# Editing a minibinder against a CheW-like domain

The target is a CheW-like domain-containing protein from Agaricicola taiwanensis, possibly just one domain of it: MQSNVFAVFEVNGTSCALRTDEVAEFLPLPRLSRPPSLPRMIAGFLNLAGTAIPVIDMDALLGSSRDALAEPGPYAHLILTRPAAGQKTVALLVKRVSEVISSKEAPQPVSDDKTLNGCVSGIIEIGSRSVHILASERLLLEAERQELAALTAAAQVRLGEWHVTH

The starting design is an 89-residue minibinder: SEEETKKDGNVIVTLTRYKDDDDNEEKILLVRLYEIENSEILRRLEFIFPVKDEEEYKEGINKMIDRVELFFDDEEEAQIAIDLLKKLL

Modelled complex:
Amino acid sequence: MQSNVFAVFEVNGTSCALRTDEVAEFLPLPRLSRPPSLPRMIAGFLNLAGTAIPVIDMDALLGSSRDALAEPGPYAHLILTRPAAGQKTVALLVKRVSEVISSKEAPQPVSDDKTLNGCVSGIIEIGSRSVHILASERLLLEAERQELAALTAAAQVRLGEWHVTH
Amino acid sequence: SEEETKKDGNVIVTLTRYKDDDDNEEKILLVRLYEIENSEILRRLEFIFPVKDEEEYKEGINKMIDRVELFFDDEEEAQIAIDLLKKLL
Repeated sequence: MQSNVFAVFEVNGTSCALRTDEVAEFLPLPRLSRPPSLPRMIAGFLNLAGTAIPVIDMDALLGSSRDALAEPGPYAHLILTRPAAGQKTVALLVKRVSEVISSKEAPQPVSDDKTLNGCVSGIIEIGSRSVHILASERLLLEAERQELAALTAAAQVRLGEWHVTH
Repeated sequence: SEEETKKDGNVIVTLTRYKDDDDNEEKILLVRLYEIENSEILRRLEFIFPVKDEEEYKEGINKMIDRVELFFDDEEEAQIAIDLLKKLL
């Protein structure tokens, strides 16, 4: 049975959420591996039990290219997603998961001009706020997925080289 | 909400339980771990677990224990954090 439980966070001042059944795990932000010359949207790589997991800065991904990226605060979270079949986990860096709530109302449909590049699958109202439900499988364009996969593979090889030296 | 605190040296762990009166569905556990030096917070780690029952609560705490190494370079500090988290089991 699918849960109507949502993790709420802000992206560039917009209230967003993910369904918790799309979330494998919430983590505080650990130190990330950050090789030089990464695209702006990639905050770095998490080494989780020997697996390199790319970390996507959500403000960078969904924001204007003019925005300076703020240093993560003490409440920053990684949201590790449950990948669709055949896809690999990515982690989403947000300033904070501010609440985790259940909602009894069905999400409202989204007009085409309010989709944040097709990422928004619905809207729920919480108090006086409209919260934009993101679909994790829609966050990346195909070209972005391919670039991320290549960079992650390189990060994974470098991680393996460290361990193989013994 | 209910709050529980454990401390050892410069490391403090607090657990906050948010109860949902609605059908005993998922409950939210918020676990904060602080490292403090000279009255300043050097590190604040905030873990979040939606849990449905006591078994998932224990699984959540054990997962935190598995993740502690991500946040500490010093094995002794990591062990202090682990020992504090075990007191929540």

The binder's fourth strand lies against target Phe26, Pro28, Tyr75 and His77, with a backbone hydrogen bond from binder Glu46 to His77. The binder's helix covers target Leu27, Pro28, Pro30, Leu46 and Leu48, while acidic loop residues pair with target Arg31 and Lys104.

All structures and binding outcomes here are predicted, not measured. Each trial edits the best design so far, called the incumbent.

## The strands and a loop

In trial 1, Arg44Met is predicted to reduce affinity sharply compared with the starting design. Binder Arg44 rests against target Tyr75 and hydrogen-bonds to it. Methionine cannot keep that bond, which may matter, but the variant has no reliable pose to inspect.

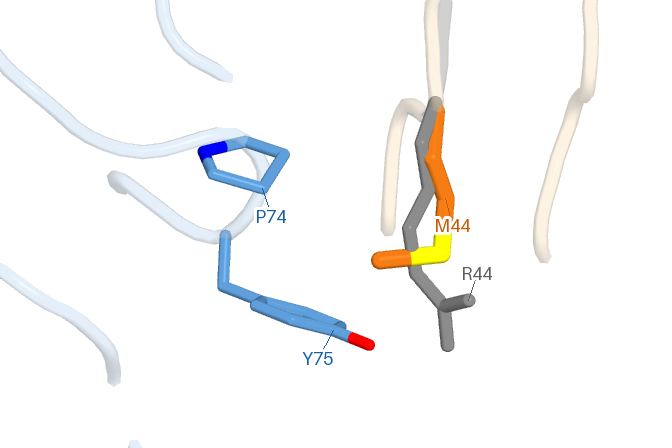
Arg44Met laid onto the earlier pose near target Pro74 and Tyr75, with the old side chain gray, the new one orange and target residues blue. In every panel, a dashed line is a polar contact in that particular model; only those that persist from model to model count as bonds in the text.

Trial 2 combines Asp22Asn with Arg44Met, and predicted affinity is again far down. Asparagine removes the charge behind binder Asp22's salt bridge to target Lys104. No dependable pose emerges, and since Arg44Met does badly alone, the loop edit's effect is unknown.

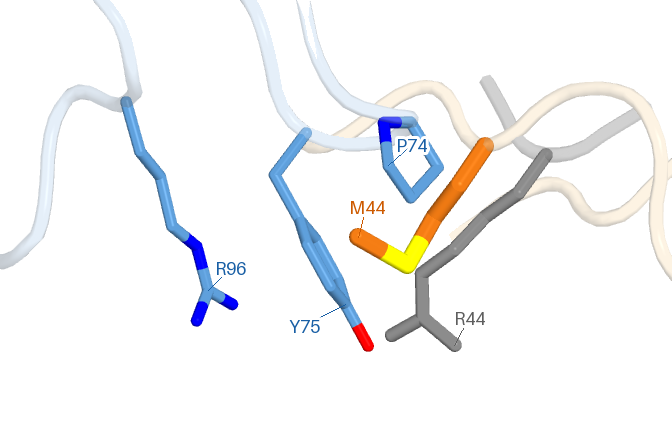
Arg44Met laid onto the earlier pose beside target Pro74, Tyr75 and Arg96.

Under Ile28Val, trial 3, binding is expected to be essentially unaffected. Both side chains reach target Val100 from the third strand, so isoleucine's extra carbon seems dispensable. The starting design remains the incumbent.

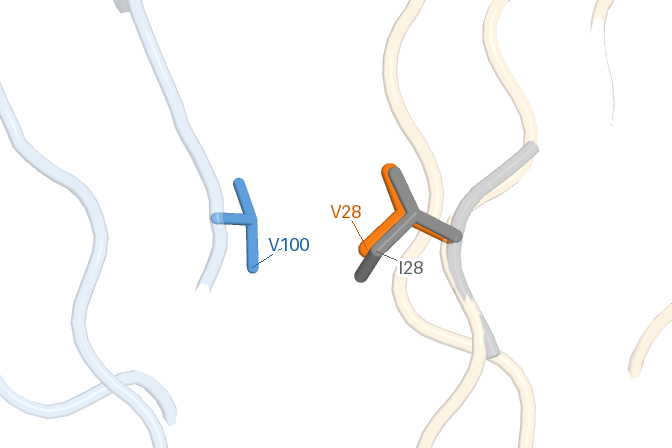
Ile28Val beside target Val100.

In trial 4, Pro50Val is predicted to enhance affinity greatly. The proline touches target Phe26; valine instead meets target Thr20, and binder Ile48 gains contact with target Val100. Valine suits a strand better than proline does, and may let this stretch settle more closely. The variant becomes the incumbent.

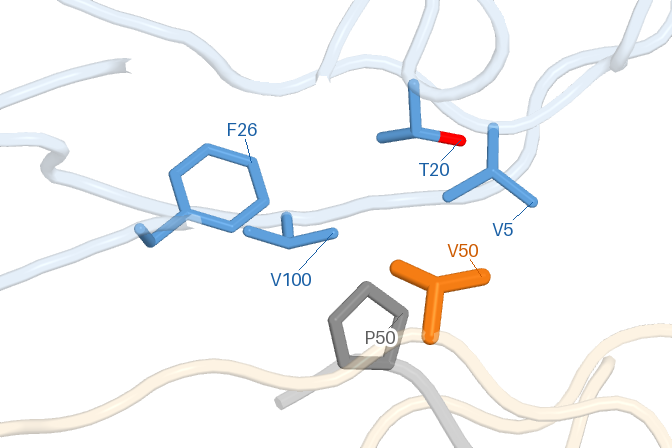
Pro50Val among target Val5, Thr20, Phe26 and Val100.

Trial 5 pairs Arg44Ile with Phe47Ile, and computed affinity drops steeply. Binder Ile44 touches target Tyr75 without the hydrogen bond. Binder Ile47 keeps target Pro28 but loses Leu27, which binder Phe71 now reaches. Either loss could be responsible.

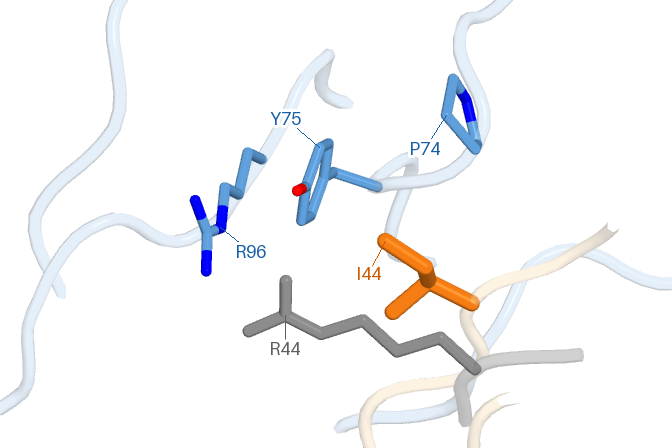
Arg44Ile near target Pro74, Tyr75 and Arg96.

With Ile48Val, trial 6, the modelled interaction is strongly disfavoured. Binder Ile48 nestles among target Phe26, His77, Val97 and Val100. A shorter side chain probably underfills that space, although the variant cannot be placed with confidence.

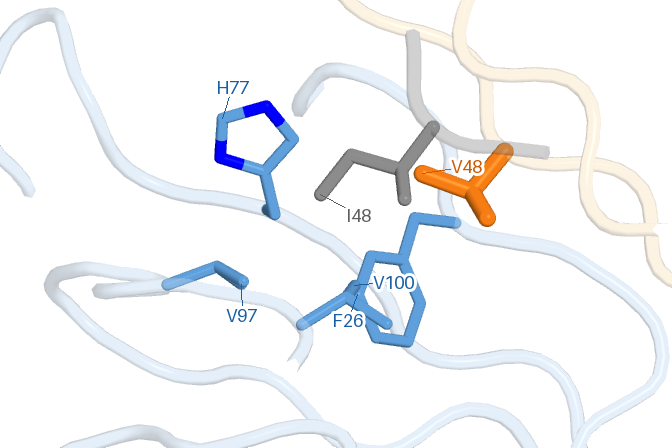
Ile48Val with target Phe26, His77, Val97 and Val100.

## The helix and the strands

In trial 7, Phe71Leu is predicted to bind far more weakly than the incumbent. Leucine keeps this helix position's contacts with target Pro28 and Pro30, but binder Phe47 loses target Leu27. Aromatic rings stack well on prolines, and leucine may be a poor substitute for that flat face.

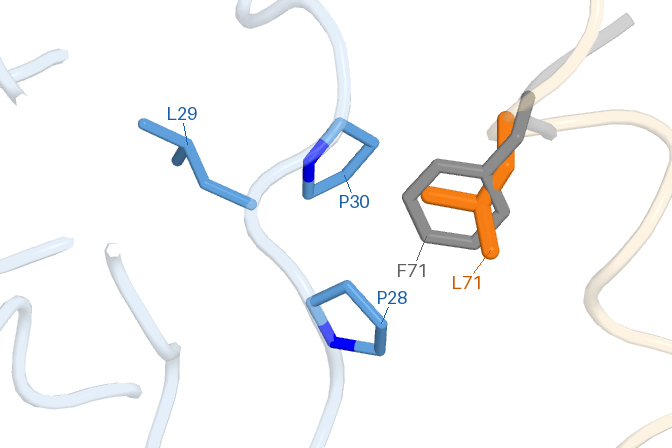
Phe71Leu beside target Pro28, Leu29 and Pro30.

Trial 8, Val50His, sends predicted affinity far down. Histidine contacts target Val5 instead of Thr20, and binder Ile48 loses target Val100. The larger, more polar ring seems to undo the fit that came with valine.

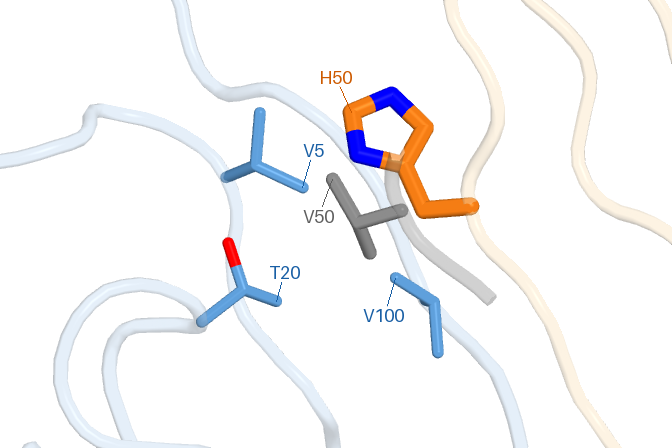
Val50His near target Val5, Thr20 and Val100.

Under Arg44Met plus Phe71Tyr, trial 9, the interaction is predicted to be favoured. Binder Tyr71 keeps a ring against target Pro28 and Pro30 and adds a hydrogen bond to the Pro28 backbone. Binder Met44 still touches target Tyr75, giving up arginine's hydrogen bond but also removing a positive charge near target Arg96.

Either edit could contribute. Arg44Met fares badly on the starting design, so its effect may depend on Val50 or Tyr71 being present. Both edits join Val50 in the new incumbent.

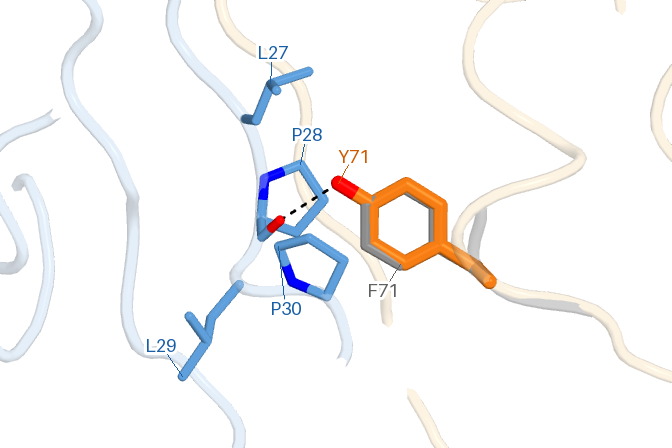
Phe71Tyr alongside target Leu27, Pro28, Leu29 and Pro30.

In trial 10, Glu35Leu with Lys63Arg is predicted to reduce affinity greatly. Binder Glu35 has no lasting contact with the target, while binder Lys63 lies against target Glu25. Arginine preserves the charge, and without a trustworthy pose the contacts do not explain the loss.

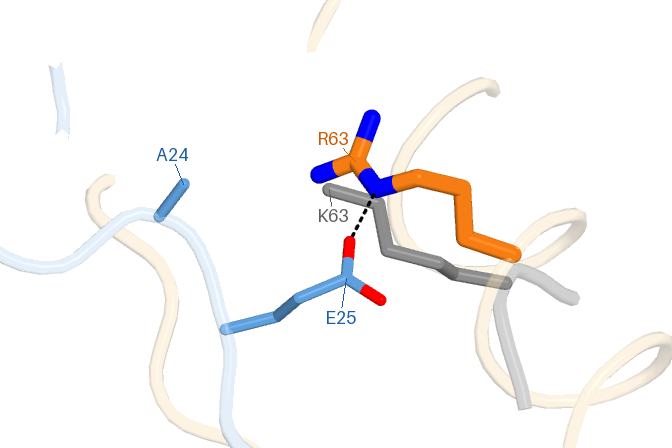
Lys63Arg near target Ala24 and Glu25.

Trial 11 makes Ile28Arg and Tyr71Trp, and modelled affinity goes down. Binder Arg28 still touches target Val100. Binder Trp71 keeps tyrosine's contacts and adds target Leu27, but binder Phe47 and Arg67 lose that leucine, and binder Lys63 loses target Glu25. The bigger ring may crowd its neighbours, though Arg28 could also be costly.

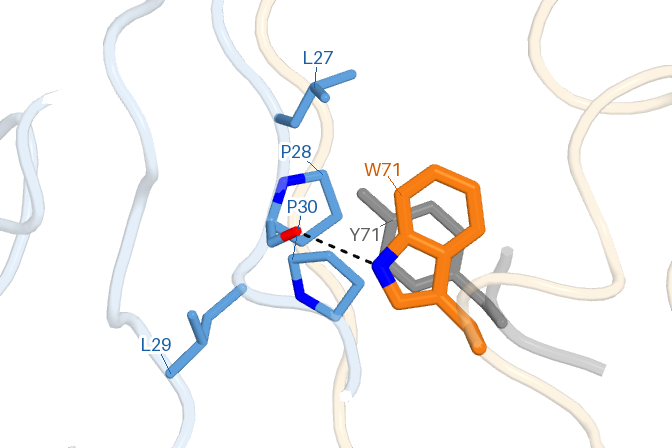
Tyr71Trp beside target Leu27, Pro28, Leu29 and Pro30.

With Met44Gln and Lys63Phe, trial 12, binding is expected to be heavily disfavoured. Glutamine lets go of target Tyr75, while phenylalanine touches target Glu25 and Leu27 but offers the glutamate no positive charge. Binder Glu46 loses its salt bridge to target Arg96, and binder Ile48 loses target His77. These losses apparently outweigh any relief as binder Arg32 and the like-charged Arg96 move apart, but neither edit can be singled out.

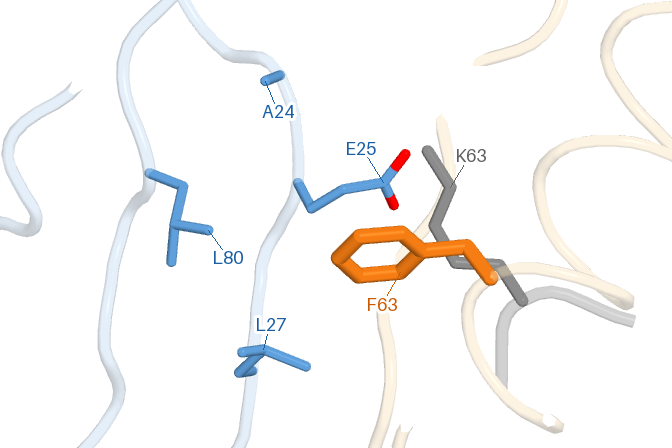
Lys63Phe among target Ala24, Glu25, Leu27 and Leu80.

## Around target Val5 and Val100

In trial 13, Glu26Leu is predicted to preserve affinity. This binder loop position loses its hydrogen bond to target Ser3 but stays against target Val5. The bond may be worth little, or leucine's packing may compensate. The incumbent stays.

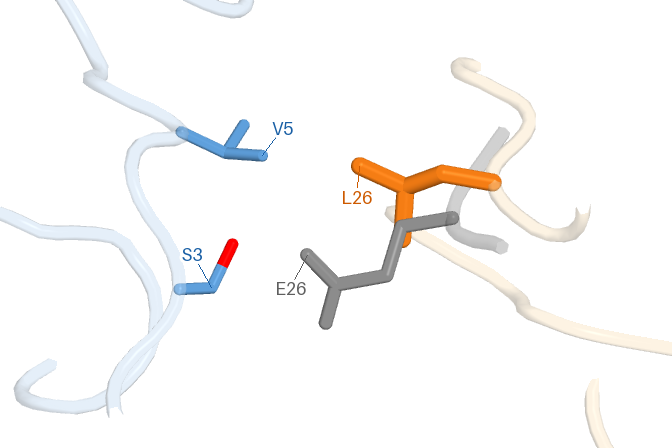
Glu26Leu near target Ser3 and Val5.

Trial 14 combines Leu30Lys and Val50Ile, and predicted affinity is about level. Neither residue at binder position 30 engages the target steadily. Binder Ile50 keeps target Thr20 and adds Val100, suggesting room for a slightly larger branched side chain. Neither edit is kept.

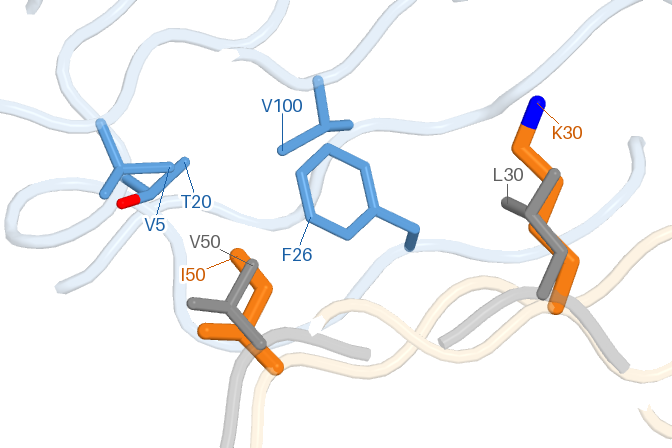
Val50Ile and Leu30Lys with target Val5, Thr20, Phe26 and Val100.

Under Ile48Val, retried in trial 15 with Met44 and Tyr71 present, the computed interaction is disfavoured. Valine holds target Phe26 and His77 but no longer reaches Val97 or Val100. Binder Phe47 also loses target Leu27, while binder Glu46 gains target Tyr75. The penalty is milder than in trial 6, but again suggests an underfilled space.

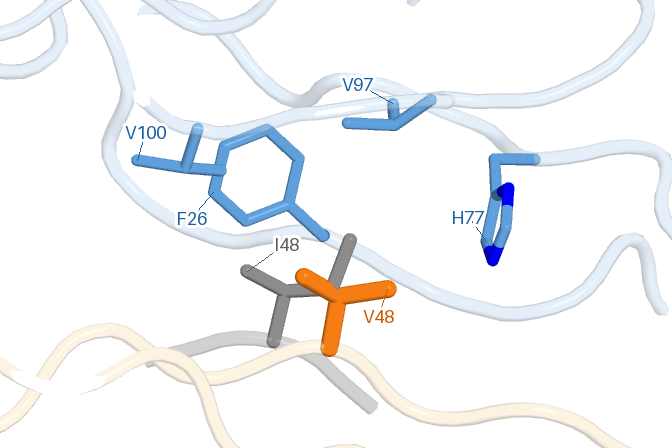
Ile48Val among target Phe26, His77, Val97 and Val100.

## What this target wants

The best design overall carries Pro50Val, Arg44Met and Phe71Tyr: SEEETKKDGNVIVTLTRYKDDDDNEEKILLVRLYEIENSEILRMLEFIFVVKDEEEYKEGINKMIDRVELYFDDEEEAQIAIDLLKKLL

Its interface is modelled with confidence, and it is predicted to bind far better than the starting design.

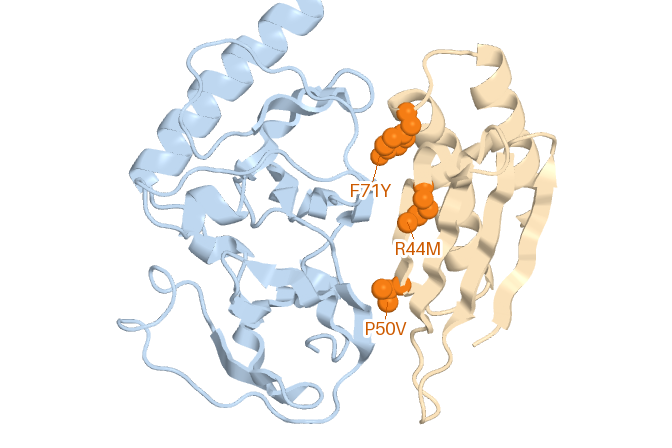
The final complex, with the target pale blue, the binder pale orange and side chains that differ from the start as orange spheres.

The predictions favour a closely fitted, largely hydrophobic fourth strand. That means isoleucine at binder position 48, long enough to reach target Val97 and Val100, and a beta-branched residue at 50, valine or probably isoleucine, against target Thr20. On the helix they favour an aromatic ring at 71 over target Pro28 and Pro30, with the best design using tyrosine to bond to the backbone as well.

Support is less direct for binder Phe47 against target Leu27 and Pro28, and for binder Lys63 beside target Glu25, since neither is edited alone. Arginine or methionine can serve at binder position 44 against target Tyr75, though methionine does well only with Val50 or Ile50 and Tyr71 present. The best design also keeps salt bridges from binder Asp22, Glu46, Arg67 and Asp73 to target Lys104, Arg96, Glu25 and Arg31, respectively.

Binder positions 26, 28 and 30 tolerate some change. The predictions argue most clearly against valine at 48, proline or histidine at 50, and leucine at 71. They also suggest caution with bulkier helix residues, whose new contacts here come with losses elsewhere in the interface.